How can a small helical protein grip a surface where greasy side chains lie among charged ones? Covering nonpolar groups is favorable, but taking a charge out of water is costly unless it finds a partner. A PemK-like, MazF-like toxin of a type II toxin-antitoxin system poses this problem, with a site that mixes leucines, valines and a phenylalanine with several acidic residues.

The target sequence is: MKKGDIVLVAFPFSDGPVKKLRPAVVLVSEDGYGDVCLSFVTSRLQRRSEFCIVLQTTAKSGLKAPSMVQLNKIVTLHRDHIQGQIGTVGMAEIQSIDAMLLEMFQL

The starting design, an 89-residue minibinder, is: SELRHALNADQLLLEAAADVALPGVKSKKLRREIERALKKHKRIAEKVYEAVIAAGLSVREGKRVLRKAFRKNFRDFLRDLRGVRRRAQ

Structure prediction before any mutation:
Amino acid sequence: MKKGDIVLVAFPFSDGPVKKLRPAVVLVSEDGYGDVCLSFVTSRLQRRSEFCIVLQTTAKSGLKAPSMVQLNKIVTLHRDHIQGQIGTVGMAEIQSIDAMLLEMFQL
Amino acid sequence: SELRHALNADQLLLEAAADVALPGVKSKKLRREIERALKKHKRIAEKVYEAVIAAGLSVREGKRVLRKAFRKNFRDFLRDLRGVRRRAQ
């Protein structure tokens, strides 16, 4: 699992038994505790806010519709919540993600 | 535990910031400064975590203390990163 991988994450929205799968972009992973730092992807482009990067629908990404990653919301969770990988972002999208993170961190 | 997870999340956030800062720094000396700063701030987070555990605070109070300390630690780390990157440019 590497930076730029697009994975499906299972997490509860409520205390109910139903979990939903959400695509997310991996930002950092580690070998030790198995935790992964990532940001969720959404196809709801009308909710675009500051620090969102539009992702292309390519064969490598596995995305079926225009989507964006919300970099203002970084989440850390154990890799056991990851149900599989659907693809990876392209190099240009990695550069855009890095530029946005630099801006967010004021680097 | 919930407190351990908070520490792990802070550690990964520090790593994310270092990861985006490193490609813009070509000097091996300055890259080692970033790596040293990352190690320093990860250790600060560990020490704060250990102090909270030793103090025996409730989970709720412990999370509140860690959140405040980790936010400050992250700001301090970003300040160190900005200093290195300005010298690299």

All structures here are predicted, and every statement about binding comes from scoring their interfaces, with nothing measured. Substitutions are always made in the binder, and each round is compared with the best design so far.

## Round 1: Position 15

What does Glu15→Ala do in the binder's first helix, where the glutamate only grazes the target's Val28?

Predicted binding is stronger, and the substitution is kept. Ala15 lightly touches the target's Val28 and Glu30. Binder His5 and Gln11 gain hydrogen bonds to target Asp35 and Tyr33, respectively, and binder Lys42 forms a salt bridge with Glu30. Removing a negative charge near Glu30 probably eases repulsion.

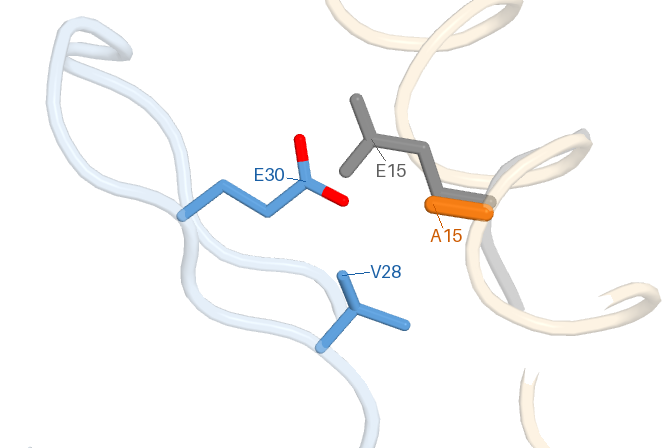
Glu15→Ala beside Val28 and Glu30, with the old side chain gray, the new one orange and target residues blue. Each close-up shows one of several predicted models, with close polar atoms joined by dashes; the text goes by what most predictions agree on, which may be fewer bonds.

## Round 2: Position 12

Binder Leu12 rests against the target's Val28, Glu30, Tyr33, Asp35 and Val36. How does Leu12→Phe fare?

Predicted affinity falls sharply. No reliable bound arrangement emerges, so there are no contacts to inspect, but a rigid ring may be too bulky for this spot.

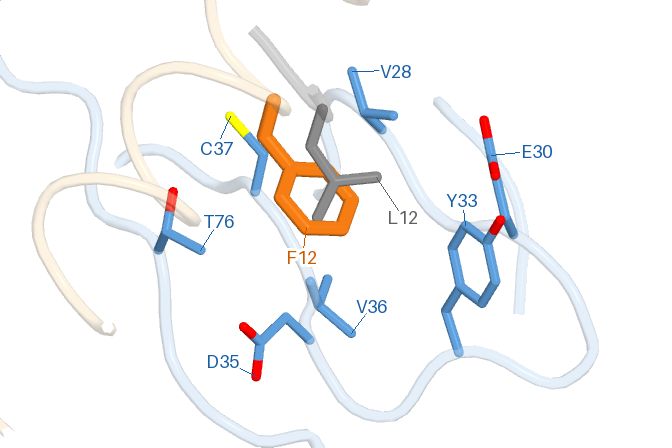
Leu12→Phe among target residues including Val28, Glu30, Asp35 and Val36.

## Round 3: Positions 5 and 19

Binder His5 hydrogen-bonds to target Asp35 and lies against Thr76, while binder Asp19 pairs with target Lys3 but sits near the like-charged Asp98. What comes of His5→Tyr/Asp19→Gly?

The pair is predicted to bind more weakly. Tyr5 stays against Thr76 and bonds to its backbone, while Gly19 has no lasting contact. Binder Gln11 loses its bond to Tyr33, and binder Leu12 and Lys42 lose Glu30. The missing Lys3 salt bridge or a glycine-loosened helix could be responsible, but the tyrosine's effect cannot be separated.

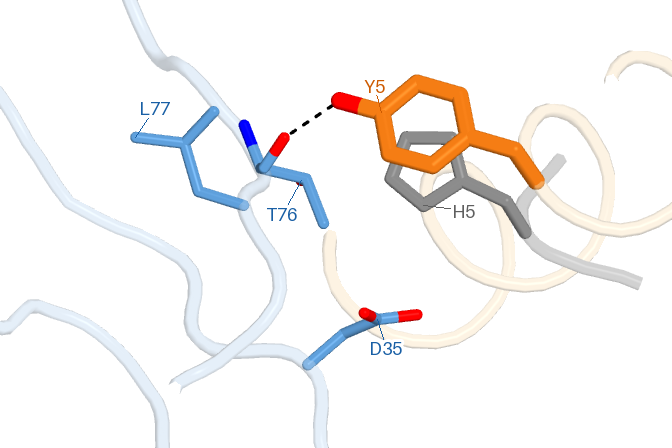
His5→Tyr with the target's Asp35, Thr76 and Leu77.

## Round 4: Position 42

In the second helix, binder Lys42 makes a salt bridge with target Glu30. What is the effect of Lys42→Met?

It is expected to reduce affinity. Met42 finds no steady partner, and binder Gln11 loses its bond to target Tyr33. A neutral side chain presumably offers little to this acidic patch.

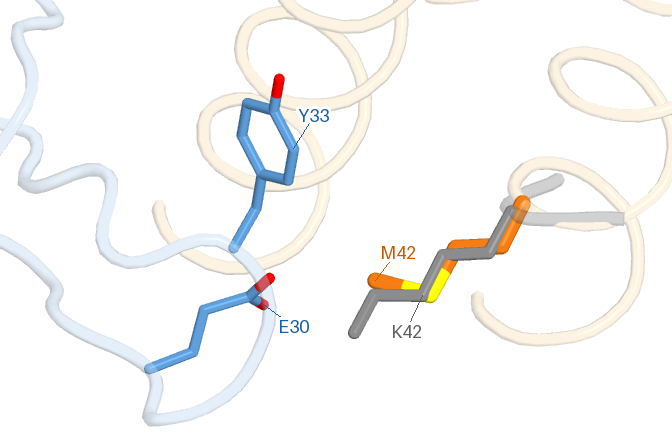
Lys42→Met near the target's Glu30 and Tyr33.

## Round 5: Positions 12 and 78

Binder Leu12 covers the target patch around Val28 and Asp35, and Leu78, in the third helix, meets target Phe105 and Leu107. What follows from Leu12→Lys/Leu78→Ile?

Predicted binding is much weaker. Ile78 keeps both partners, while Lys12 forms a salt bridge with target Asp31 and hydrogen bonds to the backbone of Ser29 and Asp35. Binder His5 loses its Asp35 bond, and binder Asn8 no longer rests on Tyr33 or Asp35. Partly burying a charge may cost more than the new bonds repay, though the isoleucine could also contribute.

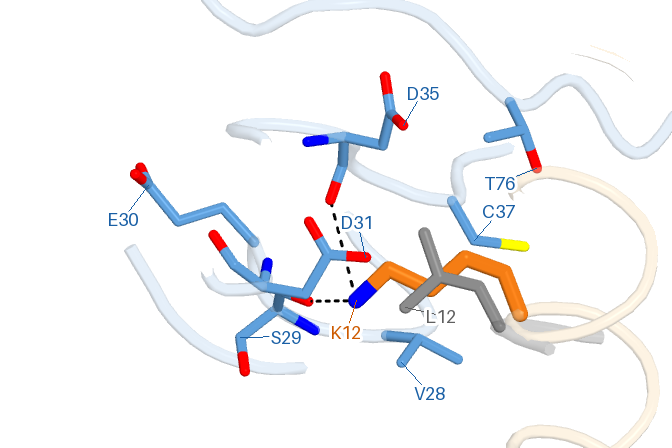
Leu12→Lys with target residues including Val28, Ser29, Asp31 and Asp35.

## Round 6: Position 16

Binder Ala16 only just reaches target Val28. How does the design respond to Ala16→Val?

It is predicted to bind more tightly and becomes the best design so far. Val16 nestles against the target's Val28, Cys37 and Phe105. The extra methyl groups seem to fill a nonpolar gap, outweighing the loss of the hydrogen bonds from binder His5 to Asp35 and binder Gln11 to Tyr33.

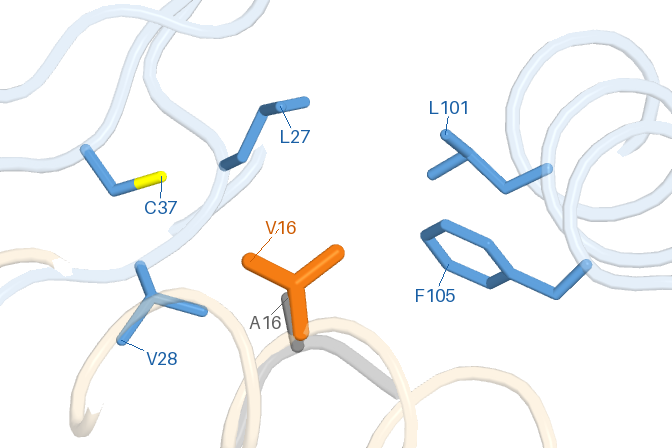
Ala16→Val with the target's Leu27, Val28, Cys37, Leu101 and Phe105.

## Round 7: Position 9

What happens with Ala9→Glu, where the binder's alanine sits against target Thr76?

Predicted affinity falls. Glu9 still touches Thr76, but binder His5 loses a hydrogen bond to that residue's backbone, and binder Asn8 stops resting on target Tyr33. A longer side chain with an unpaired charge may nudge this end of the helix out of place.

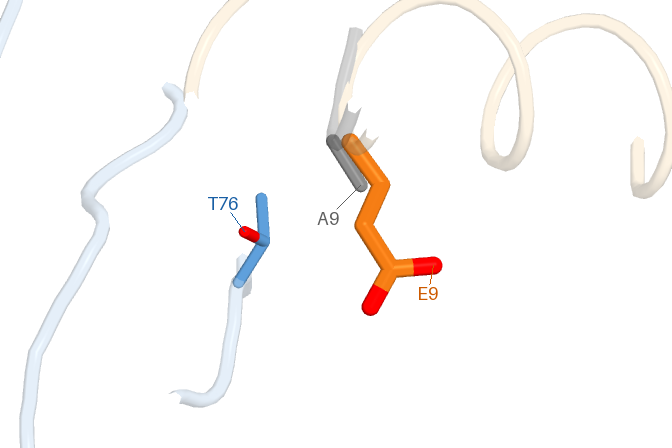
Ala9→Glu beside the target's Thr76.

## Round 8: Positions 20 and 21

Binder Val20 contacts the target's Asp98, Leu101, Leu102 and Phe105, while Ala21 brushes Leu102 and Leu107. What does Val20→Trp/Ala21→Ile bring?

This variant is predicted to bind far worse, and the model cannot place it on the target with confidence. Crowding is a plausible cause, although either enlargement, or both, could be to blame.

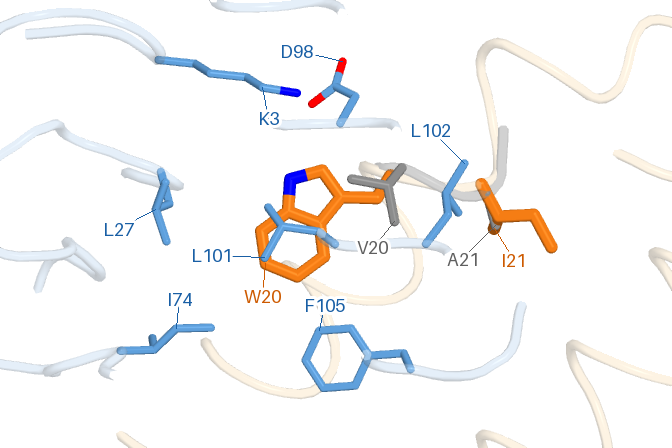
Val20→Trp/Ala21→Ile with target residues including Asp98, Leu101, Leu102 and Phe105.

## Round 9: Position 17

Binder Ala17 lies against target Phe105. Does Ala17→Val make a difference?

Predicted binding is about the same, so alanine stays. Val17 meets the same ring and gains no other partner, suggesting that the added bulk is tolerated but has little to fill.

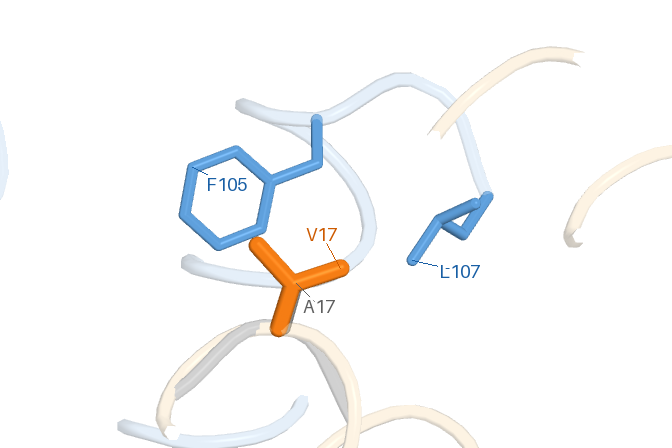
Ala17→Val near the target's Phe105 and Leu107.

## Round 10: Position 81

Binder Leu81 leans on Leu107, the target's last residue. Where does Leu81→Phe lead?

The design is predicted to bind much more weakly. Phe81 still meets Leu107, but binder Val20 loses contact with target Phe105. The ring may shift the way the first and third helices sit together on the target.

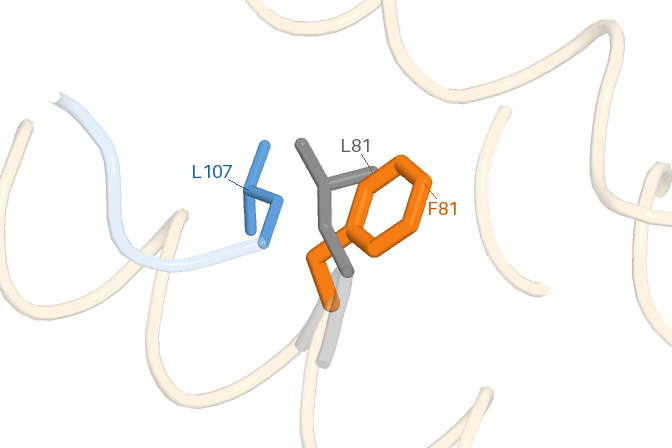
Leu81→Phe beside the target's Leu107.

## Round 11: Positions 5 and 23

Binder His5 touches target Thr76 and bonds to its backbone, while Pro23, in a loop, has no consistent target partner. How does His5→Phe/Pro23→Arg turn out?

The pair is expected to enhance affinity, and both substitutions carry forward. Phe5 spreads over the target's Asp35, Thr76 and Leu77, Arg23 lies against Asp98 and forms a salt bridge with it, and binder Arg85 now rests on target Leu107. Broader coverage at either end of the first helix could explain the gain.

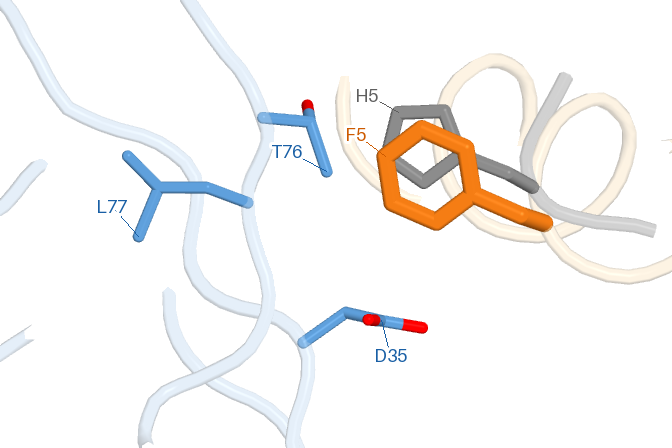
His5→Phe with the target's Asp35, Thr76 and Leu77.

## Round 12: Position 23

With binder Arg23 lying against target Asp98 and pairing with its charge, what does Arg23→Leu change?

Predicted affinity holds roughly steady, and arginine is retained. Leu23 still touches Asp98 without a salt bridge, so that bridge appears dispensable. The previous gain may instead come from Phe5, from simple contact at position 23 or from removing the proline.

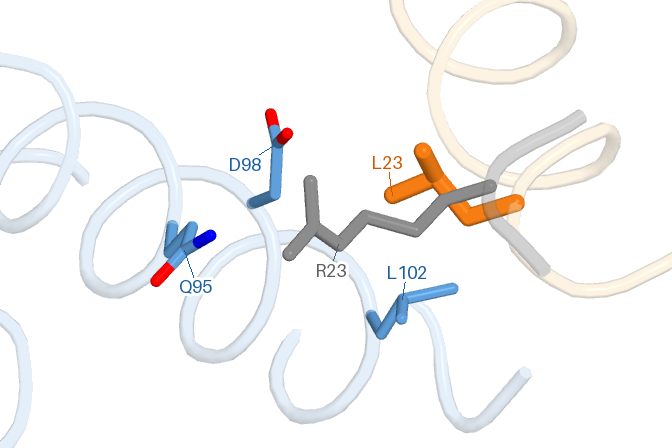
Arg23→Leu near the target's Gln95, Asp98 and Leu102.

## Round 13: Position 12

Binder Leu12 now touches the target's Val28, Glu30, Asp35, Val36 and Cys37. What is the result of Leu12→Val?

Predicted binding is far weaker, and no dependable model of the complex results. Valine may be too short to span the patch. Since phenylalanine also fared poorly, leucine's particular shape seems to matter beyond its being nonpolar.

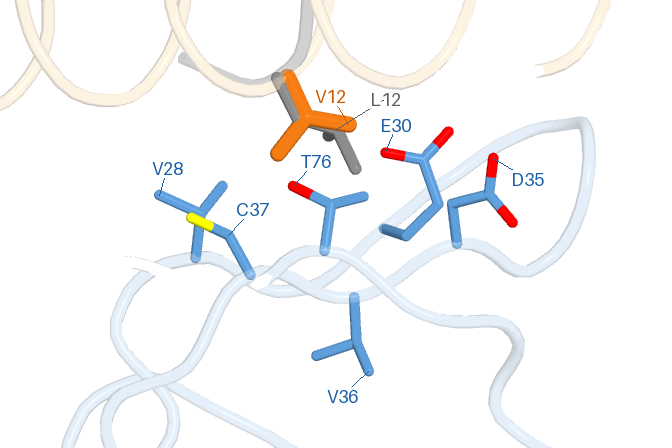
Leu12→Val among target residues including Val28, Asp35, Val36 and Cys37.

## Round 14: Position 74

Binder Phe74 sits against target Phe105. What does Phe74→His do to this pairing?

It is expected to reduce affinity greatly. His74 makes only glancing contact with Phe105, and its smaller, more polar ring is probably a poor cover for that hydrophobic side chain.

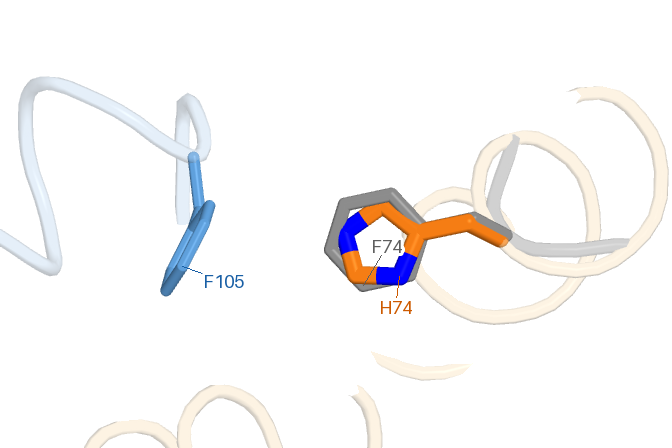
Phe74→His beside the target's Phe105.

## Round 15: Position 8

How does Asn8→Tyr play out, given that the binder's asparagine rests on target Tyr33 and hydrogen-bonds to Asp35?

Predicted affinity falls steeply. Tyr8 touches and bonds to Tyr33, but the Asp35 bond disappears. Binder Arg4 also leaves Tyr33, and binder Phe5 leaves Asp35. The short amide apparently fits where a large ring disturbs its neighbors.

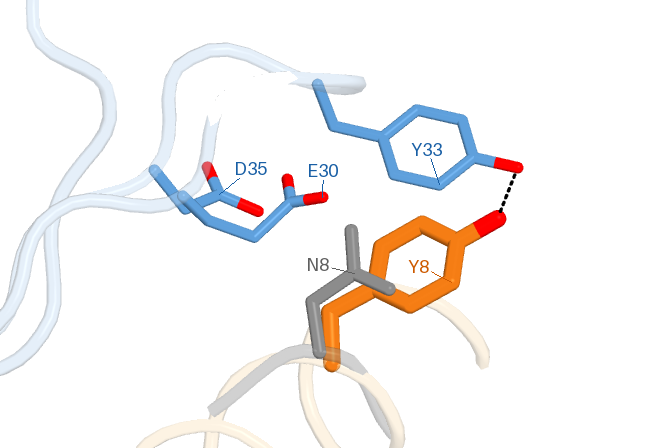
Asn8→Tyr with the target's Glu30, Tyr33 and Asp35.

## Round 16: Position 21

Binder Ala21 makes only faint contact with target Leu102 and Leu107. What follows Ala21→Gly?

The variant is predicted to bind much worse. Gly21 just grazes Leu107. Binder Leu12 picks up target Thr76 but loses Glu30, while binder Arg4 and Val20 lose Tyr33 and Phe105, respectively. Alanine's own contacts hardly explain so large a drop; glycine may destabilize the helix.

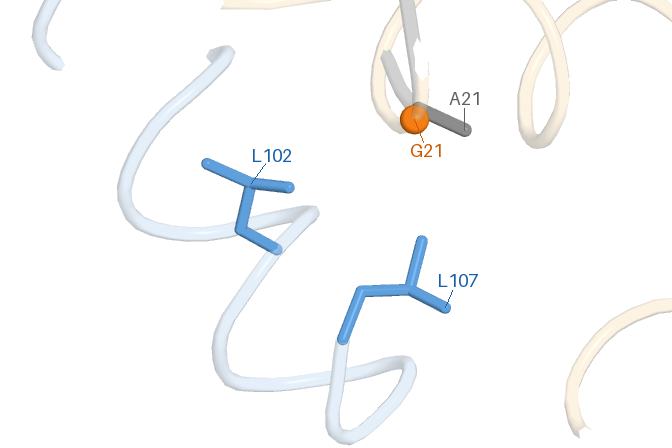
Ala21→Gly near the target's Leu102 and Leu107.

## Round 17: Position 85

Binder Arg85 lies along target Leu107 and hydrogen-bonds to its backbone. What is the effect of Arg85→Val?

Predicted binding is a great deal weaker. Val85 scarcely reaches Leu107 and cannot make the bond. Binder Arg23 gains contact with target Lys3, but binder Val20 loses Phe105. Arginine's reach and hydrogen-bonding tip probably help secure the end of the target chain.

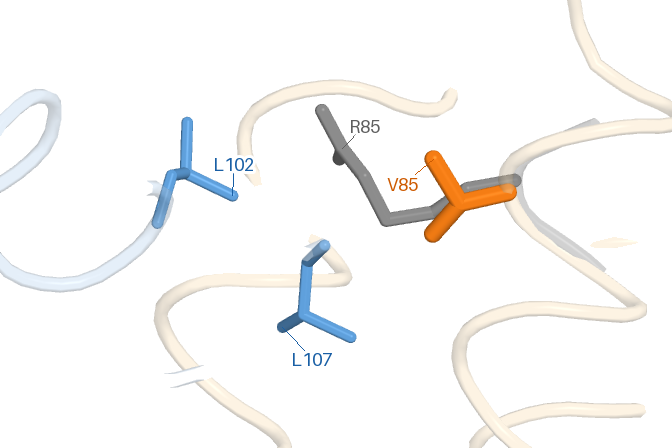
Arg85→Val near the target's Leu102 and Leu107.

## What does this target want?

The best design overall is the one from round 11, carrying His5→Phe/Glu15→Ala/Ala16→Val/Pro23→Arg. It has a confidently modelled interface and is predicted to bind far more tightly than the starting design.

Its sequence is: SELRFALNADQLLLAVAADVALRGVKSKKLRREIERALKKHKRIAEKVYEAVIAAGLSVREGKRVLRKAFRKNFRDFLRDLRGVRRRAQ

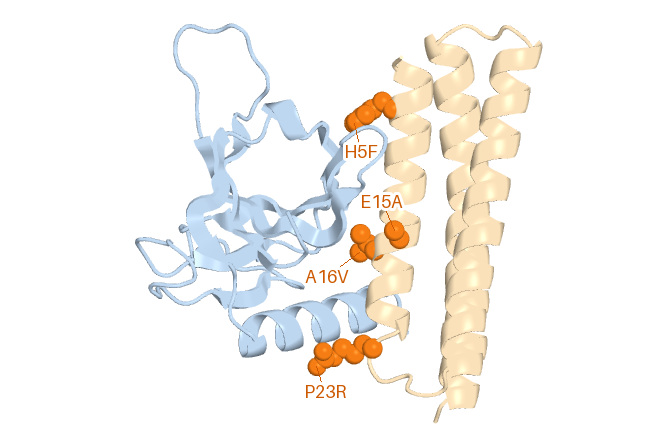
The final complex, with the target pale blue, the binder pale orange and side chains that differ from the start as orange spheres.

The predictions favor a closely fitted nonpolar face on the first helix: binder Leu12 and Val16 over target Val28 and Cys37, and binder Val20 against Leu101, Leu102 and Phe105. Small residues suit binder positions 9, 15 and 21, and position 17 accepts alanine or valine. Phe5 fits over target Thr76 and Leu77, though its benefit was never isolated. From the third helix, the predictions favor binder Phe74 on target Phe105 and binder Leu81 on Leu107.

Polar groups are favored at the margins, with binder Asn8 bonding to target Asp35, and binder Arg82 and Arg85 holding the backbone at the target's end. Lysine is preferred to methionine at binder position 42, although its salt bridge is not among the final contacts, and position 23 takes arginine or leucine.

The predictions argue against glutamate at binder positions 9 and 15, large rings at 8, 12 and 81, glycine at 21, and smaller side chains at 12, 74 and 85.